A binder to this site on the DUF4286 domain-containing protein from Cysteiniphilum has to satisfy two kinds of chemistry at once: exposed backbone that needs hydrogen-bond partners, and hydrophobic side chains set among charged ones. The starting design was an 88-residue minibinder. All structures and binding outcomes here were computed, and none was measured in an assay.

Target sequence: MIKYEVTLYVSKEIDTVFFQWLEQHAAEMLKYNGFVSAKLYQQLECEGNSKVFVACYELETLEHLDDYLKNHAQAMREDGVRKFGDKFSATRRVLALERALIAHTSVI

Starting binder: MREELRRRAAEVLRRIREIIRNVPLSPEQREELARLARELIALAAELGIEEIPADVYIPGLAALLGPDYQNPESGVDENGYLYFRRRN

Predicted complex (target, then binder):
Amino acid sequence: MIKYEVTLYVSKEIDTVFFQWLEQHAAEMLKYNGFVSAKLYQQLECEGNSKVFVACYELETLEHLDDYLKNHAQAMREDGVRKFGDKFSATRRVLALERALIAHTSVI
Amino acid sequence: MREELRRRAAEVLRRIREIIRNVPLSPEQREELARLARELIALAAELGIEEIPADVYIPGLAALLGPDYQNPESGVDENGYLYFRRRN
Repeated sequence: MIKYEVTLYVSKEIDTVFFQWLEQHAAEMLKYNGFVSAKLYQQLECEGNSKVFVACYELETLEHLDDYLKNHAQAMREDGVRKFGDKFSATRRVLALERALIAHTSVI
Repeated sequence: MREELRRRAAEVLRRIREIIRNVPLSPEQREELARLARELIALAAELGIEEIPADVYIPGLAALLGPDYQNPESGVDENGYLYFRRRN
């Protein structure tokens, strides 16, 4: 299981419109092979003038992520750049799942 | 020497990430990012692309650097993404 994590620094002027776009963008991402889920977060500890969103995509394999980056990412990124250009920046990281630990919940 | 280059690449990337948090970017910040991006691309060429794990969108970067820095394996794409990823 691979986590593809995108951190987006967004001008506060457009944060609501950007997030509406991000929801639809994430839904489109899920159509590509190997994409399992998308979770969208707002980072609560913010510095500077930006709103910070984090899109967390889970994928089955690194090969699926590499195929997306090679074959589809440019077109998907073009849409965001065209619409929001100079009003956001982004960073990305890739994580491989090593262990999942699950809490036990007792029902009384 | 190779350790020096790795340390410099990490510092350059840290500085890039610090600046891009503040969108929209000032003209001075854009120029500093262009200098940092050129240095990072040169370091990636020296170290190999797998040693610099960065994929960063910087607004306006492609126009500032021009076509000489566009590279399918590492550099700036036509959308302004600074990238260093291994193909295989």

Each variant was built on the baseline, the best design up to that point, and compared with it. Mutations always refer to the binder.

V23R/P24T changed a loop where V23 packed against target Y9, V10, K87 and F88, and P24 grazed target S11 and D86. With this pair included, the binder was predicted to fall far short of the baseline. No reliable bound structure emerged. A long, charged arginine may have fitted poorly in valine's place, though losing the proline could also have mattered.

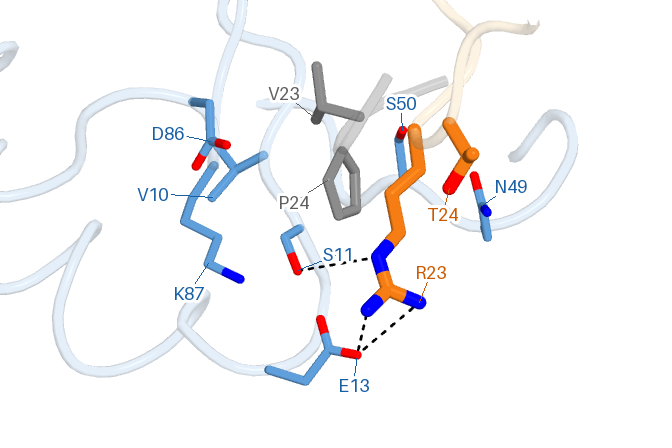
V23R/P24T near target V10, S11, S50 and K87, with old side chains gray, new ones orange and target residues blue. In every panel, a dashed line is a polar contact in that particular model; the description keeps to bonds found in a majority of the models.

E73D shortened a loop residue that had no stable contact with the target. Relative to the baseline, it strengthened the predicted association and was carried forward. The aspartate made no stable contact either, so the interface did not explain the gain.

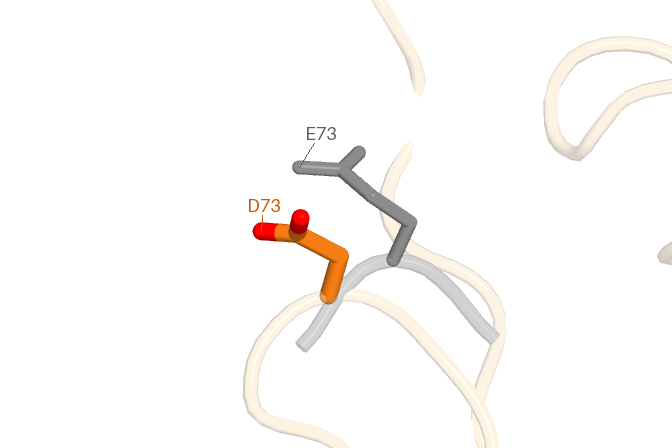
E73D, with no target residue close enough to be drawn.

P24Q/P59W replaced two loop prolines, P24 at the fringe of the interface and P59 resting on target D86 and S89. In the modelled complex, this was a strongly affinity-reducing change. The binder had no dependable placement, perhaps because the loops had lost proline's rigidity or tryptophan was too bulky.

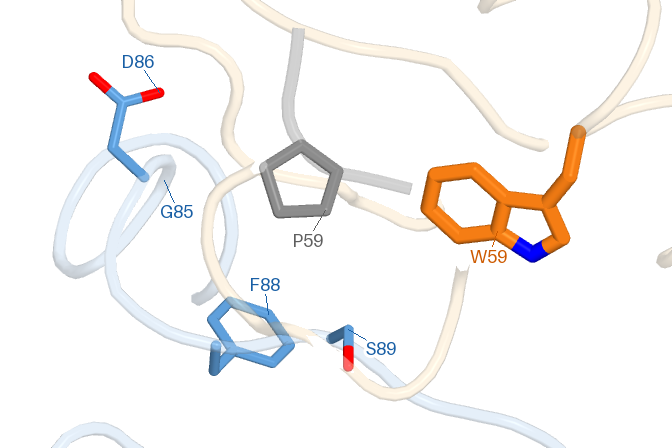
P59W overlaid on the earlier pose, beside target G85, D86, F88 and S89.

R17E/Y83R altered R17, which hydrogen-bonded to target T91 from the first helix, and Y83, a third-strand residue without a lasting contact. The change increased predicted affinity, and both mutations joined the baseline. E17 packed against target T91, while R83 lay near the like charge of target R77. Neither contact was an obvious improvement, and the mutations were not tested separately.

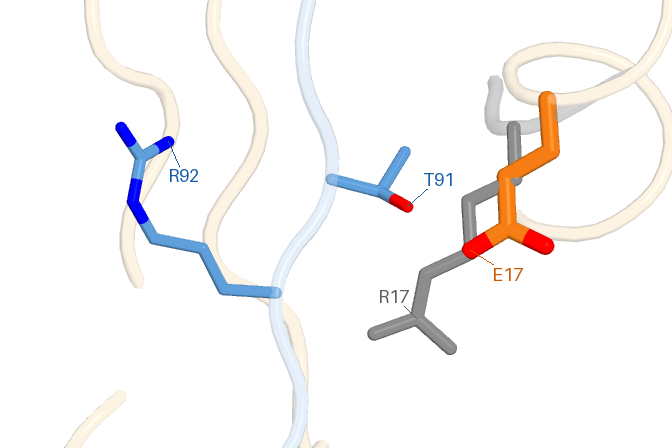
R17E beside target T91 and R92.

N79L/Y81F removed two polar groups. Loop residue N79 had hydrogen-bonded to the backbone of target Q74 and packed on target E78, while strand residue Y81 had lain against target R77 and R92, hydrogen-bonding to the latter. With both mutations, the binder was expected to track the baseline closely, and neither was kept. L79 packed on target R77 and E78, and F81 retained only R77. New packing may have offset the lost bonds.

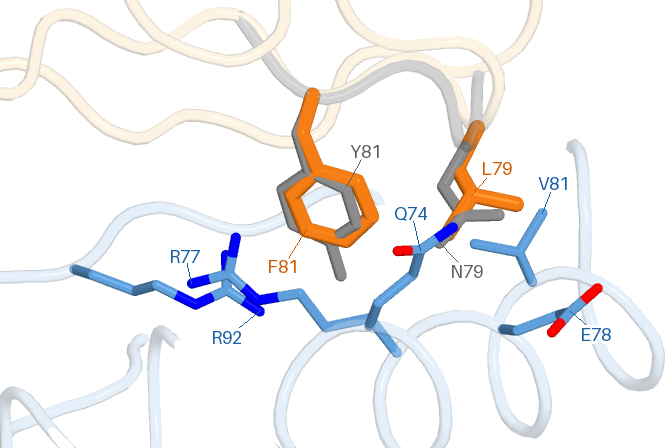
N79L/Y81F among target Q74, R77, E78, V81 and R92.

R85F replaced a loop arginine that only brushed target V94. It weakened the predicted association. The phenylalanine found no stable partner, and binder E17 lost its packing on target T91, suggesting that the ring earned nothing here and slightly disturbed the fit elsewhere.

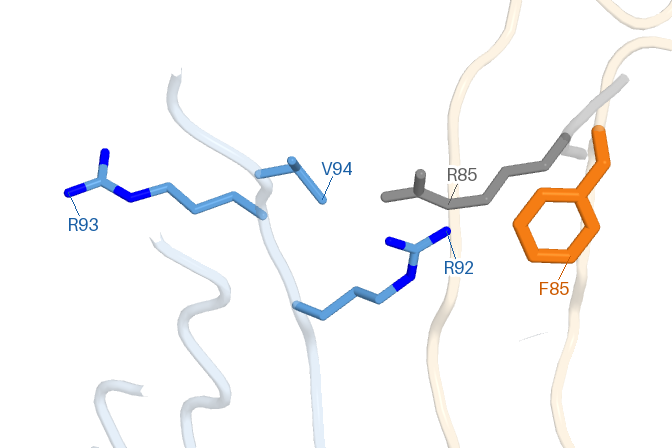
R85F near target R92, R93 and V94.

R21Y changed a first-helix residue that packed on target Y9 and hydrogen-bonded through its backbone to target S50. This was an affinity-reducing change in the model. Tyrosine kept both interactions, but binder V23 traded target Y9 for S11, and binder R30 gained a salt bridge to target D86. The rearrangement around the valine may have cost more than the bridge returned.

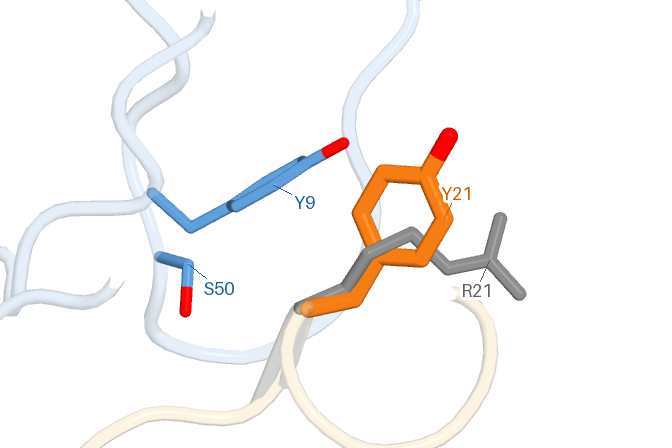
R21Y beside target Y9 and S50.

Y57F/E78F touched two parts of the interface. In the binder's first strand, Y57 packed on target V81, F88, S89 and A90, paired its backbone with A90 and hydrogen-bonded to the backbone of G85. Binder loop residue E78 hydrogen-bonded to target Q74. The change sharply decreased predicted affinity. F57 kept the backbone pairing and much of the packing, but both side-chain hydrogen bonds vanished, a plausible cause. The binder also shifted, losing its D55 salt bridge to target R77 and its E17 and V56 contacts with target T91.

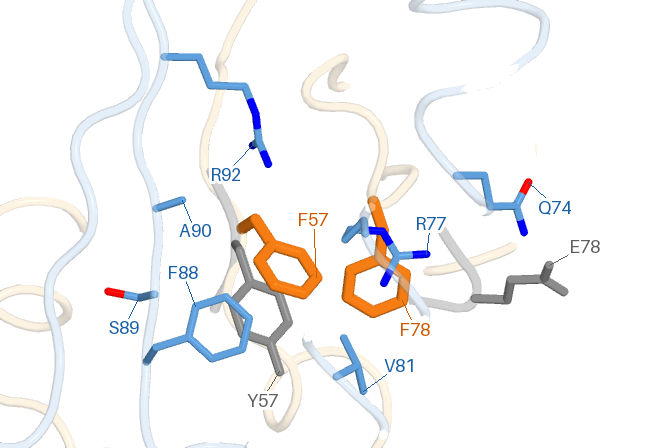
Y57F/E78F with target Q74, R77, V81, F88, S89 and A90.

Y57Q/N79H removed the same tyrosine along with the asparagine that bonded to target Q74. With these included, the binder was predicted to underperform the baseline badly. Q57 still paired with target A90 and bonded to R92, but packed only on F88 and missed G85. H79 bonded to target E78, while binder E78 lost target Q74 and sat near the like-charged target E78. The new polar contacts apparently could not replace the old bonds and the ring's broad packing.

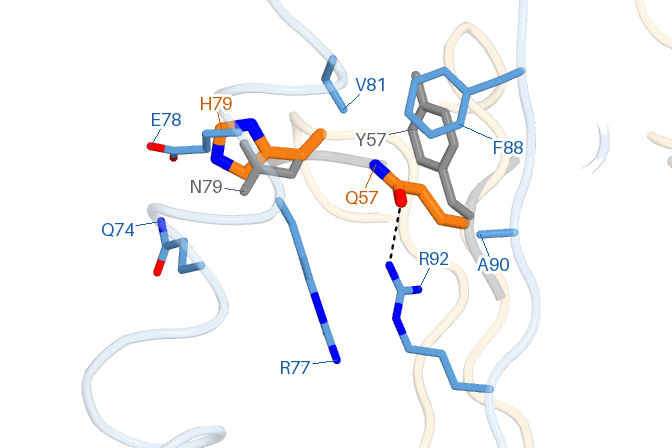
Y57Q/N79H with target Q74, E78, F88, A90 and R92.

I20P/V56A changed helix residue I20, which packed on target Y9 and S89 and bonded to S89 through its backbone, and strand residue V56, which packed on target T91. The pair greatly weakened the predicted association. No credible complex was obtained. Proline could have distorted the helix, and alanine offered less packing surface, so either might have been responsible.

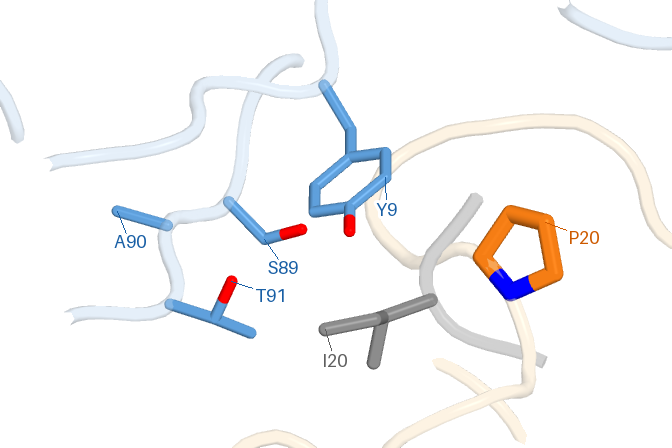
I20P near target Y9, S89, A90 and T91.

E78D/Y81A shortened the glutamate bonded to target Q74 and removed the ring lying against target R77 and R92. For the computed complex, this was a severely affinity-reducing change. D78 preserved its hydrogen bond, whereas A81 lost all steady contact. That pointed to the missing ring, since an aromatic face suits arginine side chains, although no variant isolated it.

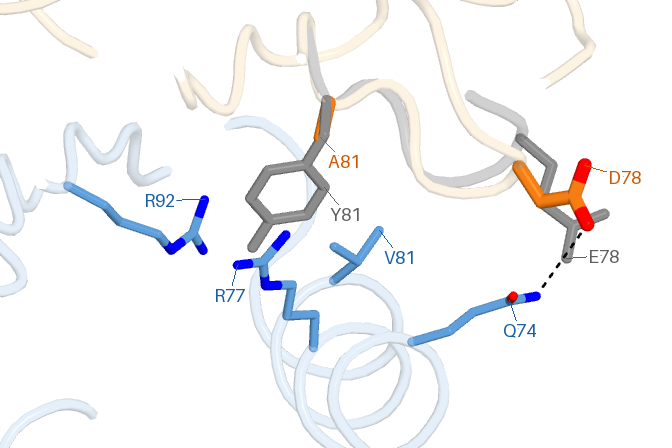
E78D/Y81A with target Q74, R77, V81 and R92.

R83P/R87W replaced the strand arginine near target R77 and a loop arginine that formed a salt bridge with target D66. The change greatly decreased predicted affinity. W87 packed on target L62, D66, L69 and V94, but P83 made no stable contact and binder E78 approached the like charge of target E78. A proline-disrupted strand or the lost bridge may have outweighed the added hydrophobic contact.

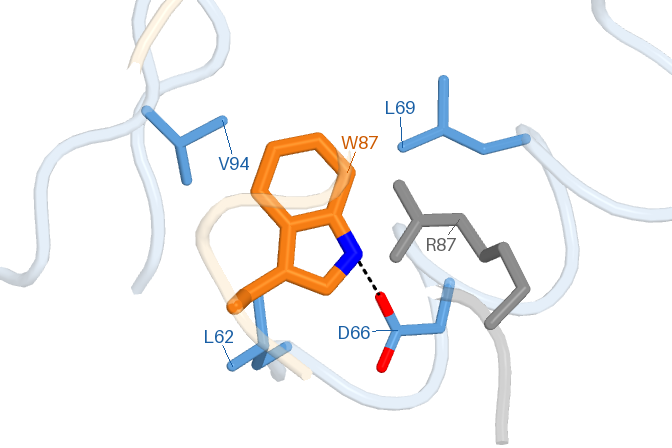
R87W, with the old binder overlaid on the new pose, beside target L62, D66, L69 and V94.

P59E changed only the proline resting on target D86 and S89. Carrying it, the binder was expected to trail the baseline by a wide margin. The model could not place it with confidence. Repulsion from target D86 may have contributed, but the loss of proline's shape was the feature shared with the tryptophan variant.

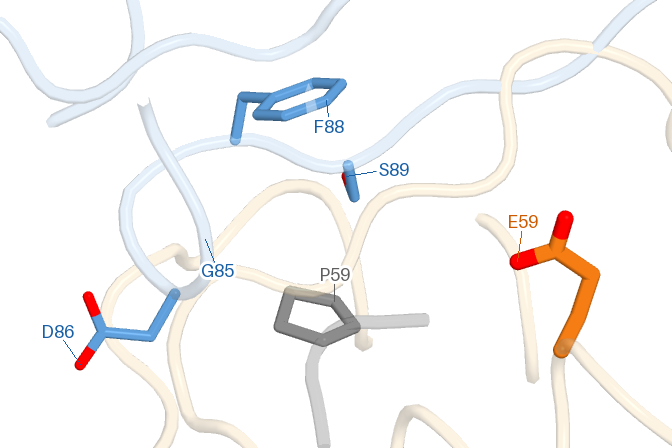
P59E overlaid on the earlier pose, beside target G85, D86, F88 and S89.

P53D/N79L combined a mutation at a loop proline lacking stable target contact with replacement of the asparagine that touched target Q74 and E78. It strengthened the predicted association and became the baseline. D53 made no steady contact, while L79 again packed on target R77 and E78, probably using their hydrocarbon stems. Leucine had been part of a neutral pair earlier, so the credit could not be assigned to it alone.

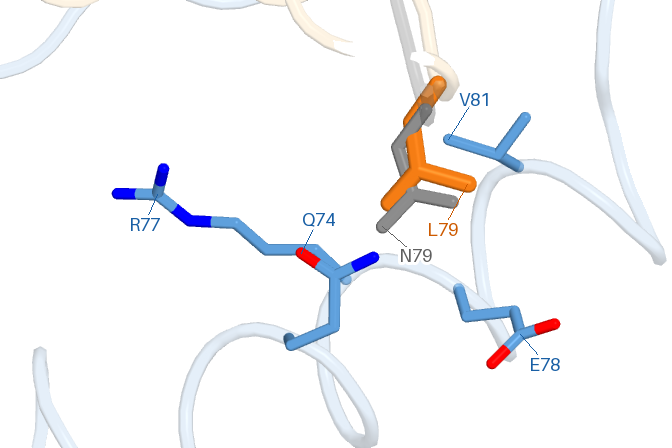
N79L with target Q74, R77, E78 and V81.

A10Q/D77F altered residues in the first helix and second strand, neither in steady contact with the target. The model made this an affinity-reducing change. Neither replacement gained a contact, and binder L79 lost its packing on target R77, so the mutation at 77 may have unsettled the adjoining loop.

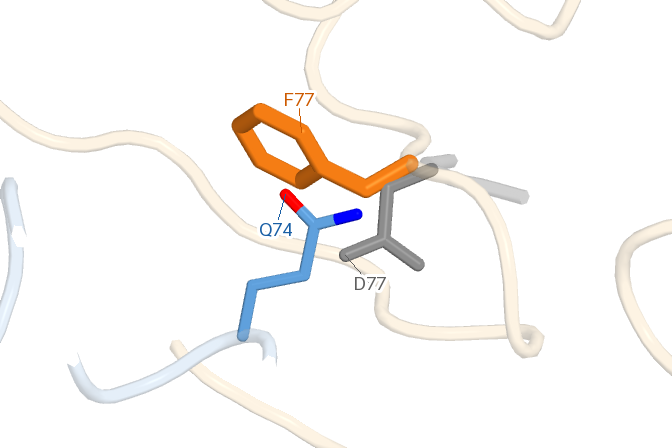
D77F near target Q74.

P59L put an uncharged, hydrophobic residue in place of the proline against target D86 and S89. It decreased predicted affinity steeply. Again there was no trustworthy bound arrangement. With tryptophan, glutamate and leucine all giving this result, proline's compact ring and backbone constraint seemed the likeliest requirement.

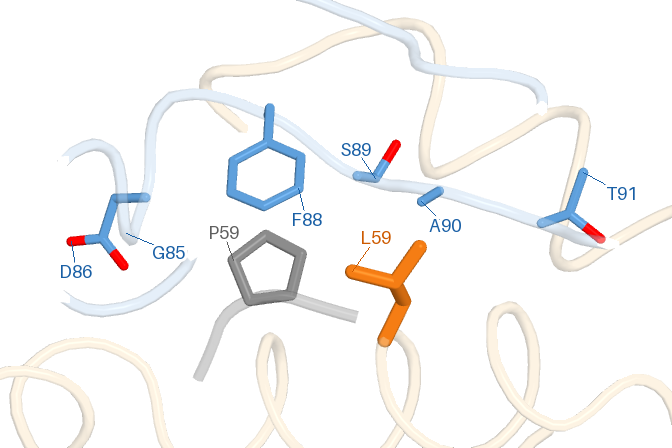
P59L overlaid on the earlier pose, near target G85, D86, F88 and S89.

Y57F removed just the hydroxyl of the tyrosine that packed around target F88 and bonded to the backbone of target G85. With this mutation, the binder was predicted to perform far below the baseline. F57 still packed on target V81, F88 and S89 and paired with the A90 backbone, but lost the G85 bond and its packing on A90. The hydroxyl probably anchored the ring, and its loss may also have explained much of the Y57F/E78F result.

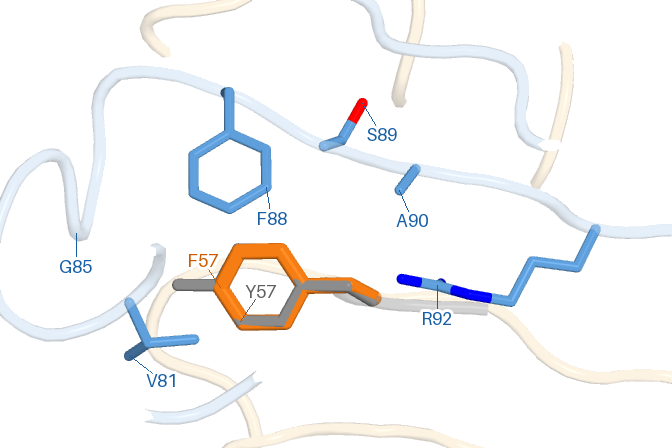
Y57F with target V81, G85, F88, S89, A90 and R92.

The best design carried R17E/P53D/E73D/N79L/Y83R. It was predicted to bind far better than the starting design, with a confidently modelled interface.

Final binder: MREELRRRAAEVLRRIEEIIRNVPLSPEQREELARLARELIALAAELGIEEIDADVYIPGLAALLGPDYQNPDSGVDELGYLRFRRRN

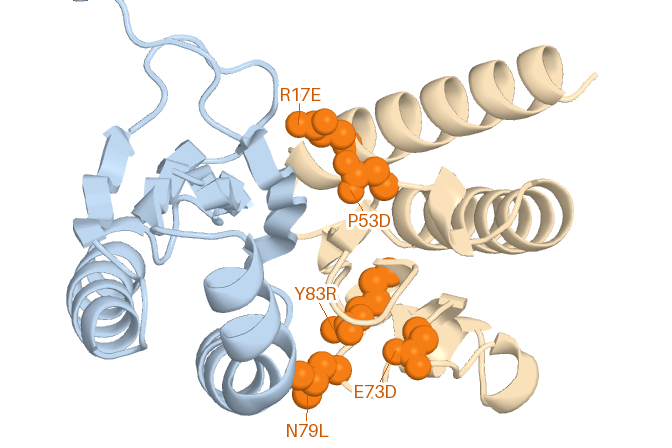
The final complex, with the target pale blue, the binder pale orange and side chains that differ from the start shown as orange spheres.

The predictions favored a binder anchored on the target strand from F88 to R92. The clearest preferences were tyrosine at binder position 57, supplying both a ring and a bond to target G85, and proline at 59 against target D86 and S89. Binder I20, R21 and V23 covered target Y9 and made backbone hydrogen bonds to target S89 and S50. Arginine was preferred to tyrosine at 21, and paired mutations suggested keeping aliphatic side chains at 20 and 23.

Around target R77 and R92, the favored design offered an aromatic ring at binder position 81, aspartate at 55 for a salt bridge and leucine at 79 for packing, with binder E78 bonding to nearby target Q74. The predictions argued against replacing Y57 or P59 and, less conclusively, against prolines in the binder's helix or strands and added aromatics at peripheral positions 77, 78, 85 and 87, where even extra contacts did not bring better predicted binding.